Designing a minibinder against ferrous iron transport protein A

A proline on a loop between two strands marked the chosen site on ferrous iron transport protein A from Clostridia. Nonpolar side chains lay alongside it, interspersed with aspartates and arginines.

The target sequence: MVDNDFHIYIKGDGHMNILDLKSGEMGFIKDINGDKKLSKRLLALGCIEGTSVTVKTSAPLGDPIIINVRGFDLAIRKKDAKNITLKED

The starting design, a helical minibinder of 66 residues: SIEEIVRRVVEAAKKYKESGLSEKAREYVLETAILVANSLQDPRLAAQNIDVLIDKLEEEAEEANQ

The predicted pose of the binder on its target:
């Protein structure tokens, strides 16, 4: 099924992803919609729905960003980070 | 190996420096070294993190050489 529905409407809760977090902020993983390479990296570290993630910093060029999950510091490209959605409060 | 990865970072930074952005390349090498140091407890994770950083630096160097 071709997925072109993301522009249908926006209801009072945005779909947050890791890029919506500022340095030092924390969120909880809802879903990982990236390619298999990203999913494998996170799964190998035990990262699943509900895992907390903290944005630490970014490289000097603004990309990649450095996140901490389960005590591990990971470099994630911004194009991949937007595929990691966060639970709303 | 870590030596191979450091060599790749230095090579990528040299290409970036040749594009006329040498100040940024120096900062990038230093930030990469800090990330490696913070990841040394897990060598596979360190290698993955470095590969991500090198991929970005190479992308920037290619764009600067257009």
């Amino acid at each position: 099924m071709v997925d072109n529905d993301f522009h249908i409407y926006i209801k009072g809760d945005g779909h947050m992803n890791i890029l919506d977090l500022k340095s030092g902020e924390m969120g909880f993983i809802k879903d990982i919609n990236g390619d298999k390479k990203l999913s494998k990296r996170l799964l190998a570290l035990g990262c699943i729905e509900g895992t907390s993630v903290t944005v630490k910093t970014s490289a000097p060029l603004g990309d990649p960003i450095i996140i901490n999950v389960r005590g591990f510091d990971l470099a994630i490209r911004k194009k991949d980070a937007k595929n990691i959605t966060l639970k709303e409060d | 190996s870590i030596e191979e990865i450091v060599r790749r970072v230095v090579e990528a930074a040299k290409k970036y420096k040749e594009s006329g952005l040498s100040e940024k390349a120096r900062e990038y090498v230093l930030e990469t070294a800090i990330l490696v140091a913070n990841s040394l407890q897990d060598p596979r994770l360190a290698a993955q993190n470095i590969d991500v950083l090198i991929d970005k630096l190479e992308e920037e160097a290619e764009e600067a050489n257009q």

All structures and effects described here were computed, and none was confirmed by experiment. Each round made replacements in the template, the best binder up to that point.

Round 1 tried R26->D/L35->A/D55->E. L35 had rested on target I66 and D55 had paired with target R77, while R26 had no regular partner. The set was predicted to impair binding. No reliable pose emerged; shrinking the leucine may have uncovered I66, though its effect was not isolated.

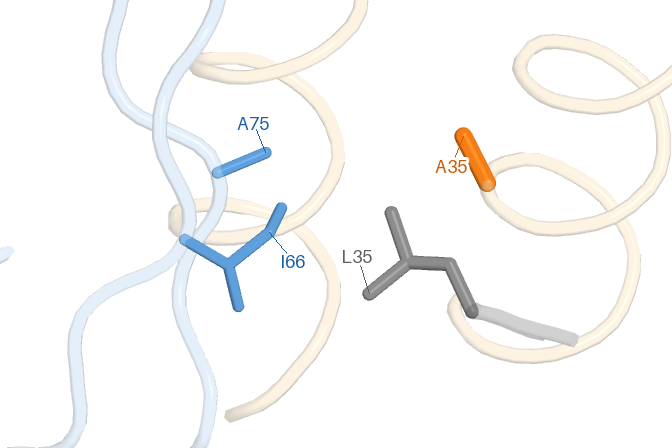
L35->A laid onto the earlier pose by target I66 and A75, with the old side chain gray, the new one orange and target residues blue. These views use one predicted model apiece and draw its polar contacts as dashes; the text counts only contacts that most of the models share.

In round 2, Y28->I/N38->E altered a tyrosine lying against target A59, P60 and L61 and an asparagine grazing target D73. This variant was predicted to bind more weakly. Its placement was uncertain, perhaps because isoleucine could not cover the loop as the ring had.

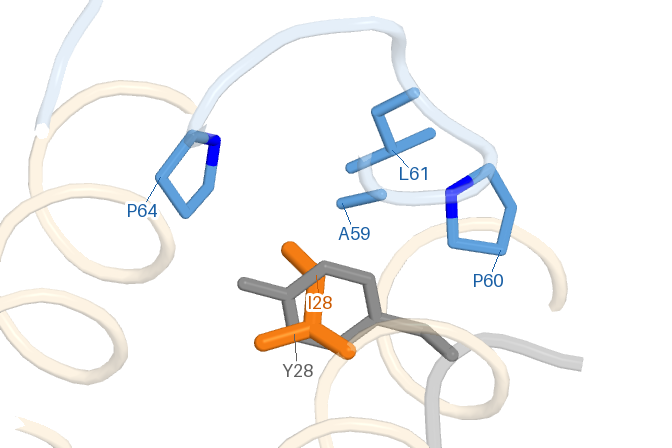
Y28->I beside target A59, P60, L61 and P64.

Round 3 combined L35->A/N49->I/L57->V. L35 had touched target I66, and L57 had no steady contact. N49 had hydrogen-bonded to target R41 and the backbone of D73 and A75. The combination was expected to hurt, and it gave no dependable pose. An isoleucine side chain cannot make those bonds, which offered one explanation.

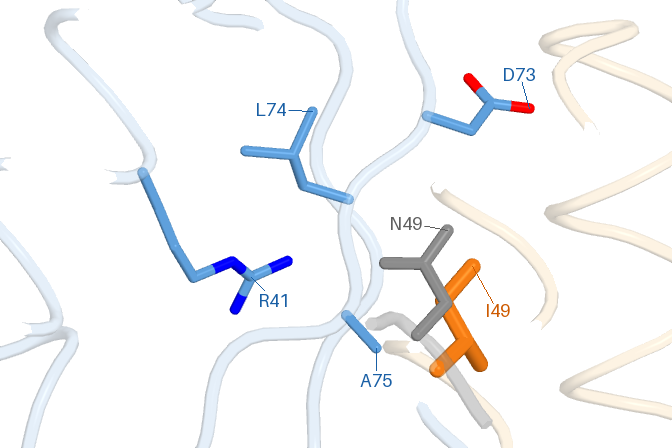
N49->I laid onto the earlier pose, with target R41, D73, L74 and A75.

E60->G, in round 4, removed a side chain that only brushed target L61. It was predicted to diminish binding. So faint a contact hardly explained the unsettled pose, but glycine may have loosened the third helix.

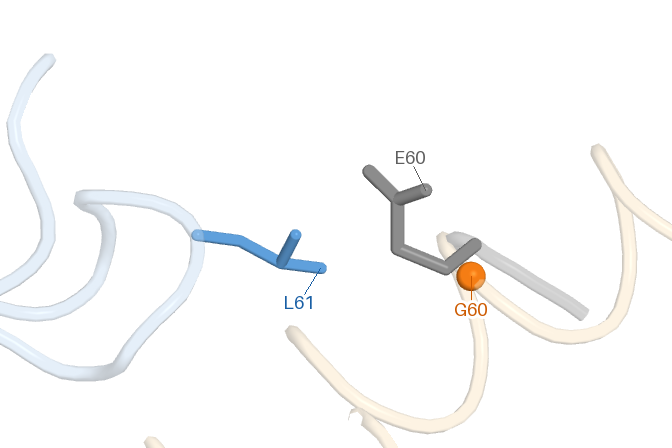
E60->G near target L61.

Round 5 made E31->F in the second helix, where the glutamate had touched only target P60. The replacement was predicted to improve binding greatly, and the variant became the template. The ring spread across target T57, S58, A59, P60 and I66, and binder L53 gained contact with target A75. Phenylalanine probably filled a largely nonpolar corner between loop and strand that suited a carboxylate poorly.

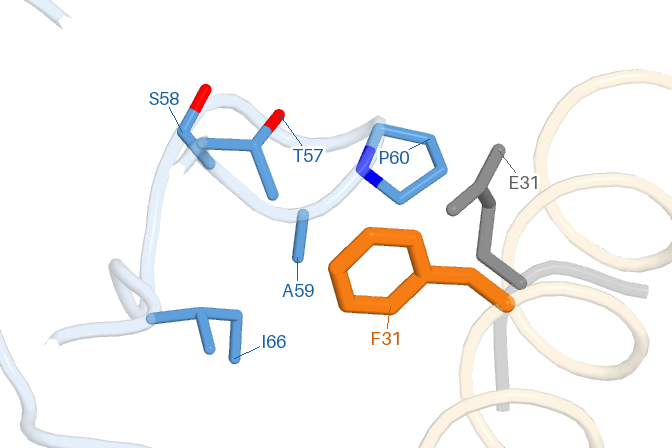
E31->F among target T57, S58, A59, P60 and I66.

Round 6 introduced K56->D/L57->P. The lysine had lain along target L61, P64 and R77 and formed a salt bridge with D63; the leucine had skimmed target L61. Binding was predicted to be far weaker, with no trustworthy pose. Aspartate could have repelled target D63, and proline could have broken the helix.

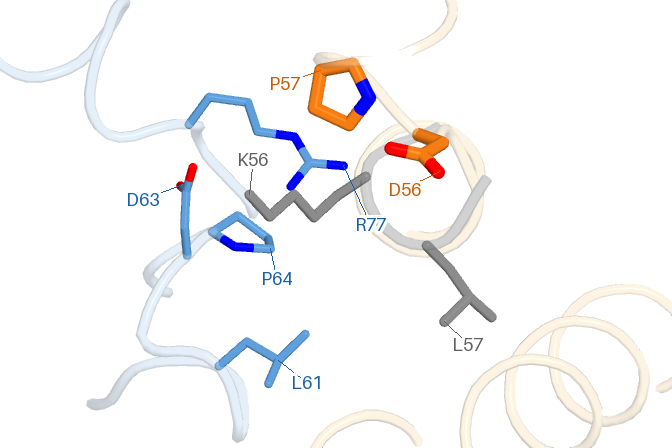
K56->D/L57->P with target L61, D63, P64 and R77.

In round 7, D42->N neutralized a loop residue that lightly touched target F72. Predicted binding was about the same, and the template stood. Asparagine kept the glancing contact, suggesting that the charge mattered little.

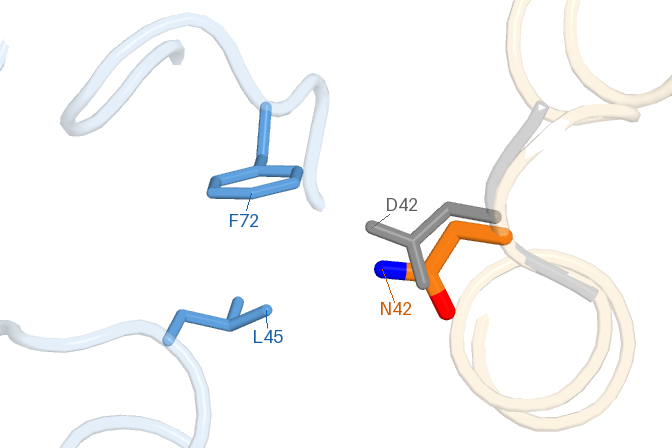
D42->N near target L45 and F72.

Round 8 tested K24->R/L45->M/L53->K. K24 had grazed target P60 and L61, binder L45 had met target F72, and L53 had sat against target P64 and A75. Together they were expected to hurt badly. The binder could not be placed with confidence, and putting a charge at the nonpolar contact of position 53 seemed the likeliest cause.

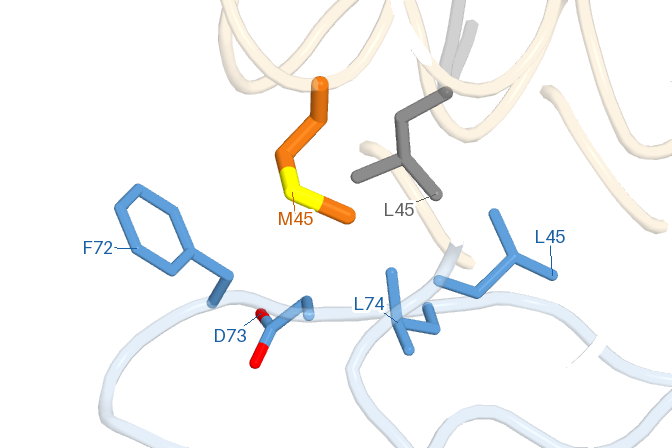
Binder L45->M with target L45, F72, D73 and L74.

Round 9 returned to the aspartate at the edge of target F72 with D42->P. This was predicted to impair binding severely. Proline made fuller contact with F72, but binder L53 lost target A75. A stiffer loop may have shifted the helix that followed it.

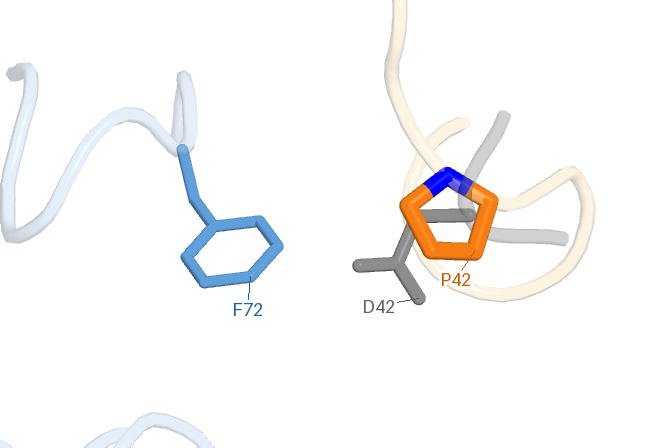
D42->P beside target F72.

Round 10 made V52->L/K56->L/E59->D along the third helix. V52 had nestled among target P64, A75, I76 and R77, while K56 and E59 had formed salt bridges with target D63 and R77, respectively. The variant was predicted to bind much more weakly and had no clear pose. Crowding at 52, the lost charge at 56 or the shorter reach at 59 could each have contributed.

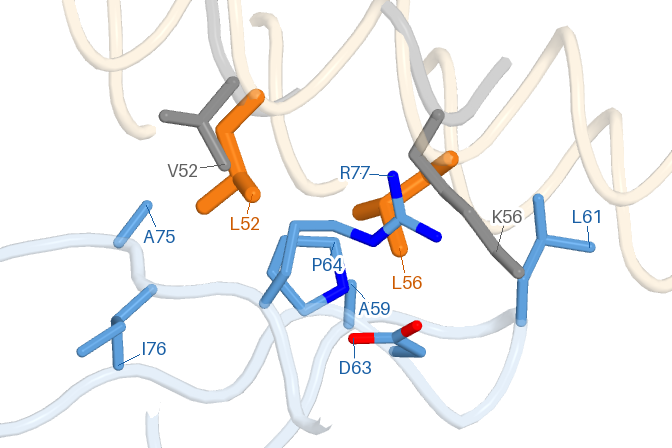
V52->L/K56->L laid onto the earlier pose, with target residues including D63, P64, A75 and R77.

In round 11, K14->Q/L35->V changed a lysine without lasting target contact and the leucine on target I66. The pair was predicted to boost binding and was carried forward. Q14 stayed off the target, V35 kept hold of I66, and binder K24 settled against target P60. The compact valine may have fitted better one turn from F31, although neither replacement was tested alone.

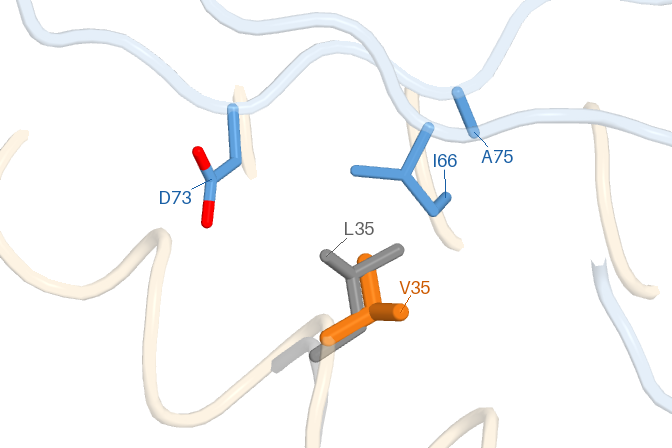
L35->V with target I66, D73 and A75.

Round 12 enlarged the ring covering target T57 through P60 and I66, with F31->W. The replacement was expected to hurt. Tryptophan reached the same residues, but binder Y28 moved from target P60 to P64, and K56 lost its bridge to target D63 while D55 gained one to target R77. The extra bulk apparently nudged the binder into a poorer fit.

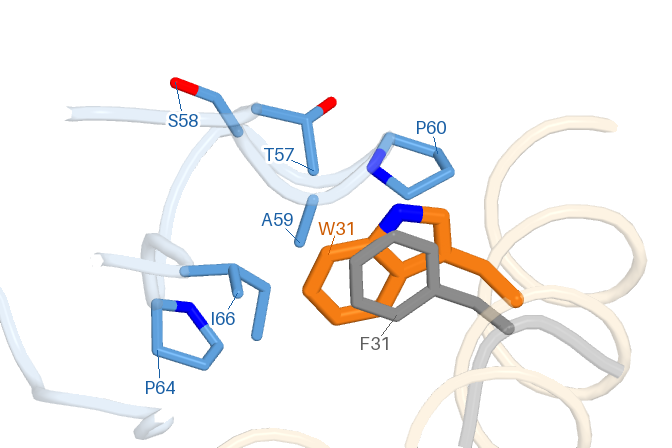
F31->W among target T57, S58, A59, P60, P64 and I66.

Round 13 repeated D42->N on the newer template, where the aspartate brushed target L45 and F72. Again binding was predicted to be essentially unchanged, and the replacement was not kept. Both light contacts persisted, as might be expected for side chains of similar shape.

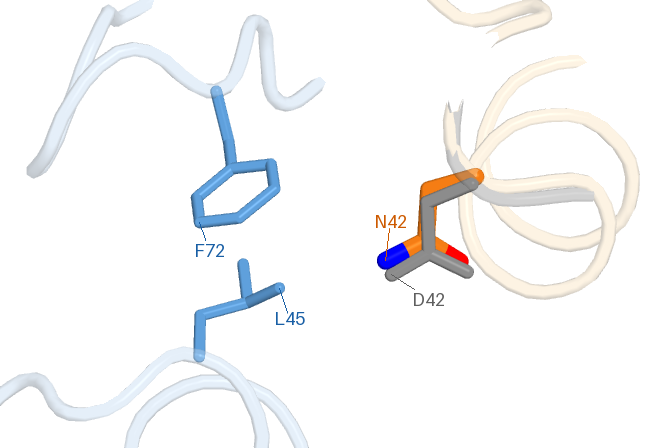
D42->N alongside target L45 and F72.

E27->N, in round 14, shortened a side chain leaning on target P60. It was predicted to diminish binding. N27 still met P60, but binder K24 no longer did, while binder L45 gained target L74 and D55 bridged to target R77. These mixed shifts did not explain the result; asparagine's poor helix propensity may have played a part.

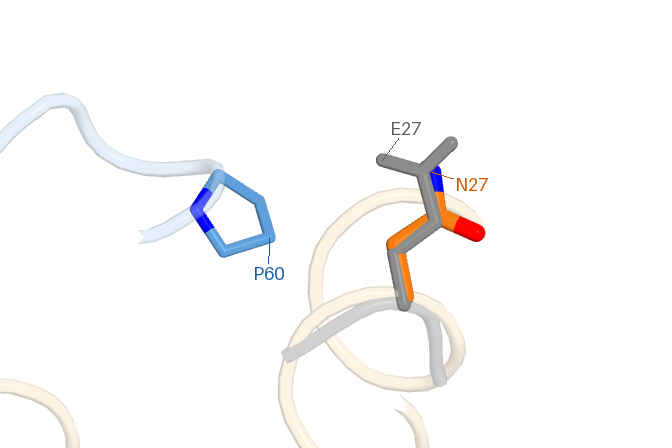
E27->N next to target P60.

Round 15 applied F31->E, restoring the original residue where the ring had spanned target T57 through P60 and I66. The reversal was predicted to impair binding sharply. Glutamate retained only P60, binder K24 and Y28 both lost that proline, and L53 lost target A75. Contacts gained with target R41, L74 and R77 did not compensate, supporting the idea that the ring anchored this region.

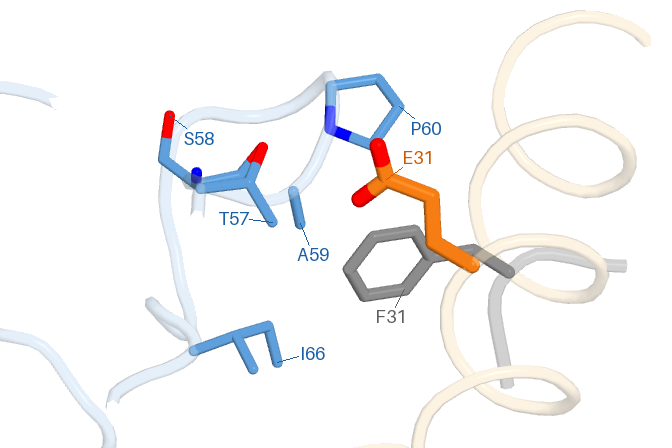
F31->E among target T57, S58, A59, P60 and I66.

Round 16 paired N49->H/E59->Q. N49 had hydrogen-bonded to the backbone of target D73 and A75, and E59 had been salt-bridged to target R77. Far weaker binding was predicted, and the pose became uncertain. Histidine may have missed the geometry of the strand edge, and glutamine lacked the charge to pair with arginine; their shares could not be separated.

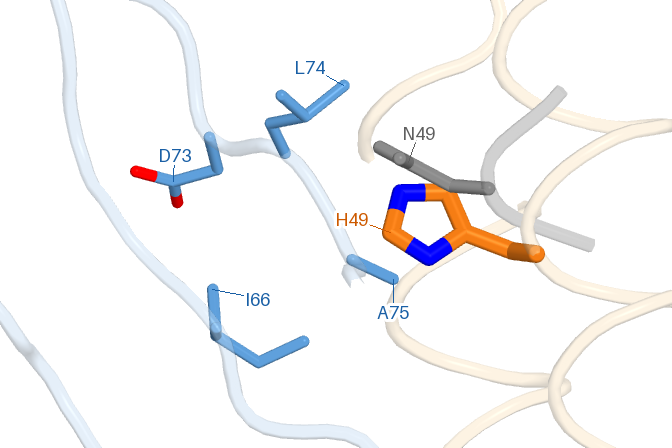
N49->H laid onto the earlier pose, with target I66, D73, L74 and A75.

Round 17 brought Y16->L/Q41->P/R44->E. Y16 had rested on target L61, Q41 had skimmed target G71 and F72, and R44 had no consistent partner. The variant was predicted to bind more tightly and became the template. None of the new residues held a steady contact, and binder K24 and Y28 lost target P60, so the contacts did not account for the gain. Proline may have steadied the loop, or glutamate the start of the third helix.

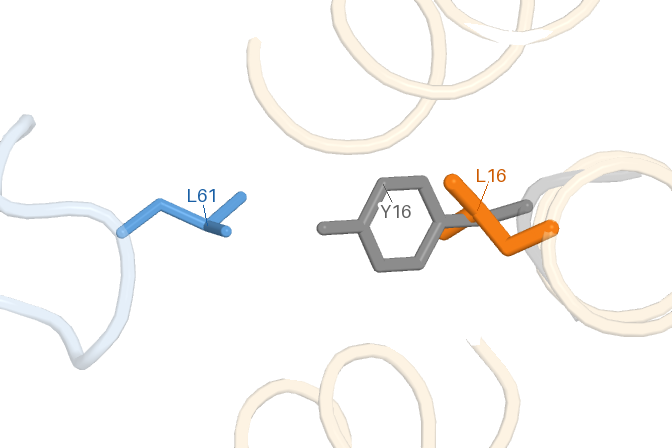
Y16->L near target L61.

That template was the best design overall. It carried K14->Q/Y16->L/E31->F/L35->V/Q41->P/R44->E and was predicted to bind far more tightly than the start, through a confidently modelled interface.

The final sequence: SIEEIVRRVVEAAQKLKESGLSEKAREYVLFTAIVVANSLPDPELAAQNIDVLIDKLEEEAEEANQ

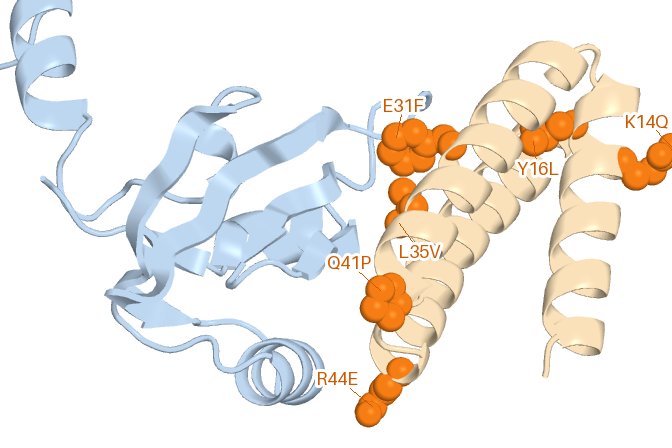
The whole final complex, with the target pale blue, the binder pale orange and side chains that differ from the start as orange spheres.

The predictions favored, most clearly, phenylalanine at binder position 31, set between the target's P60 loop and I66. Tryptophan did less well there, and glutamate far less. Around it, E27 met target P60, aromatic Y28 covered target A59 and L61, and a modest aliphatic residue, valine in the best design, sat at 35 against target I66.

On the third helix, where the evidence came mostly from combined replacements, the favored designs kept asparagine at 49 to bond with the target's strand backbone. They held nonpolar binder L45 against target F72 and L74, and V52 and L53 against target P64 and A75. A positive K56 faced target D63, and a negative E59 faced target R77. The predictions argued against proline at 42, glycine at 60 and asparagine at 27 and, less directly, against alanine at 35, a charge at 53, proline within the third helix and disturbing either salt bridge.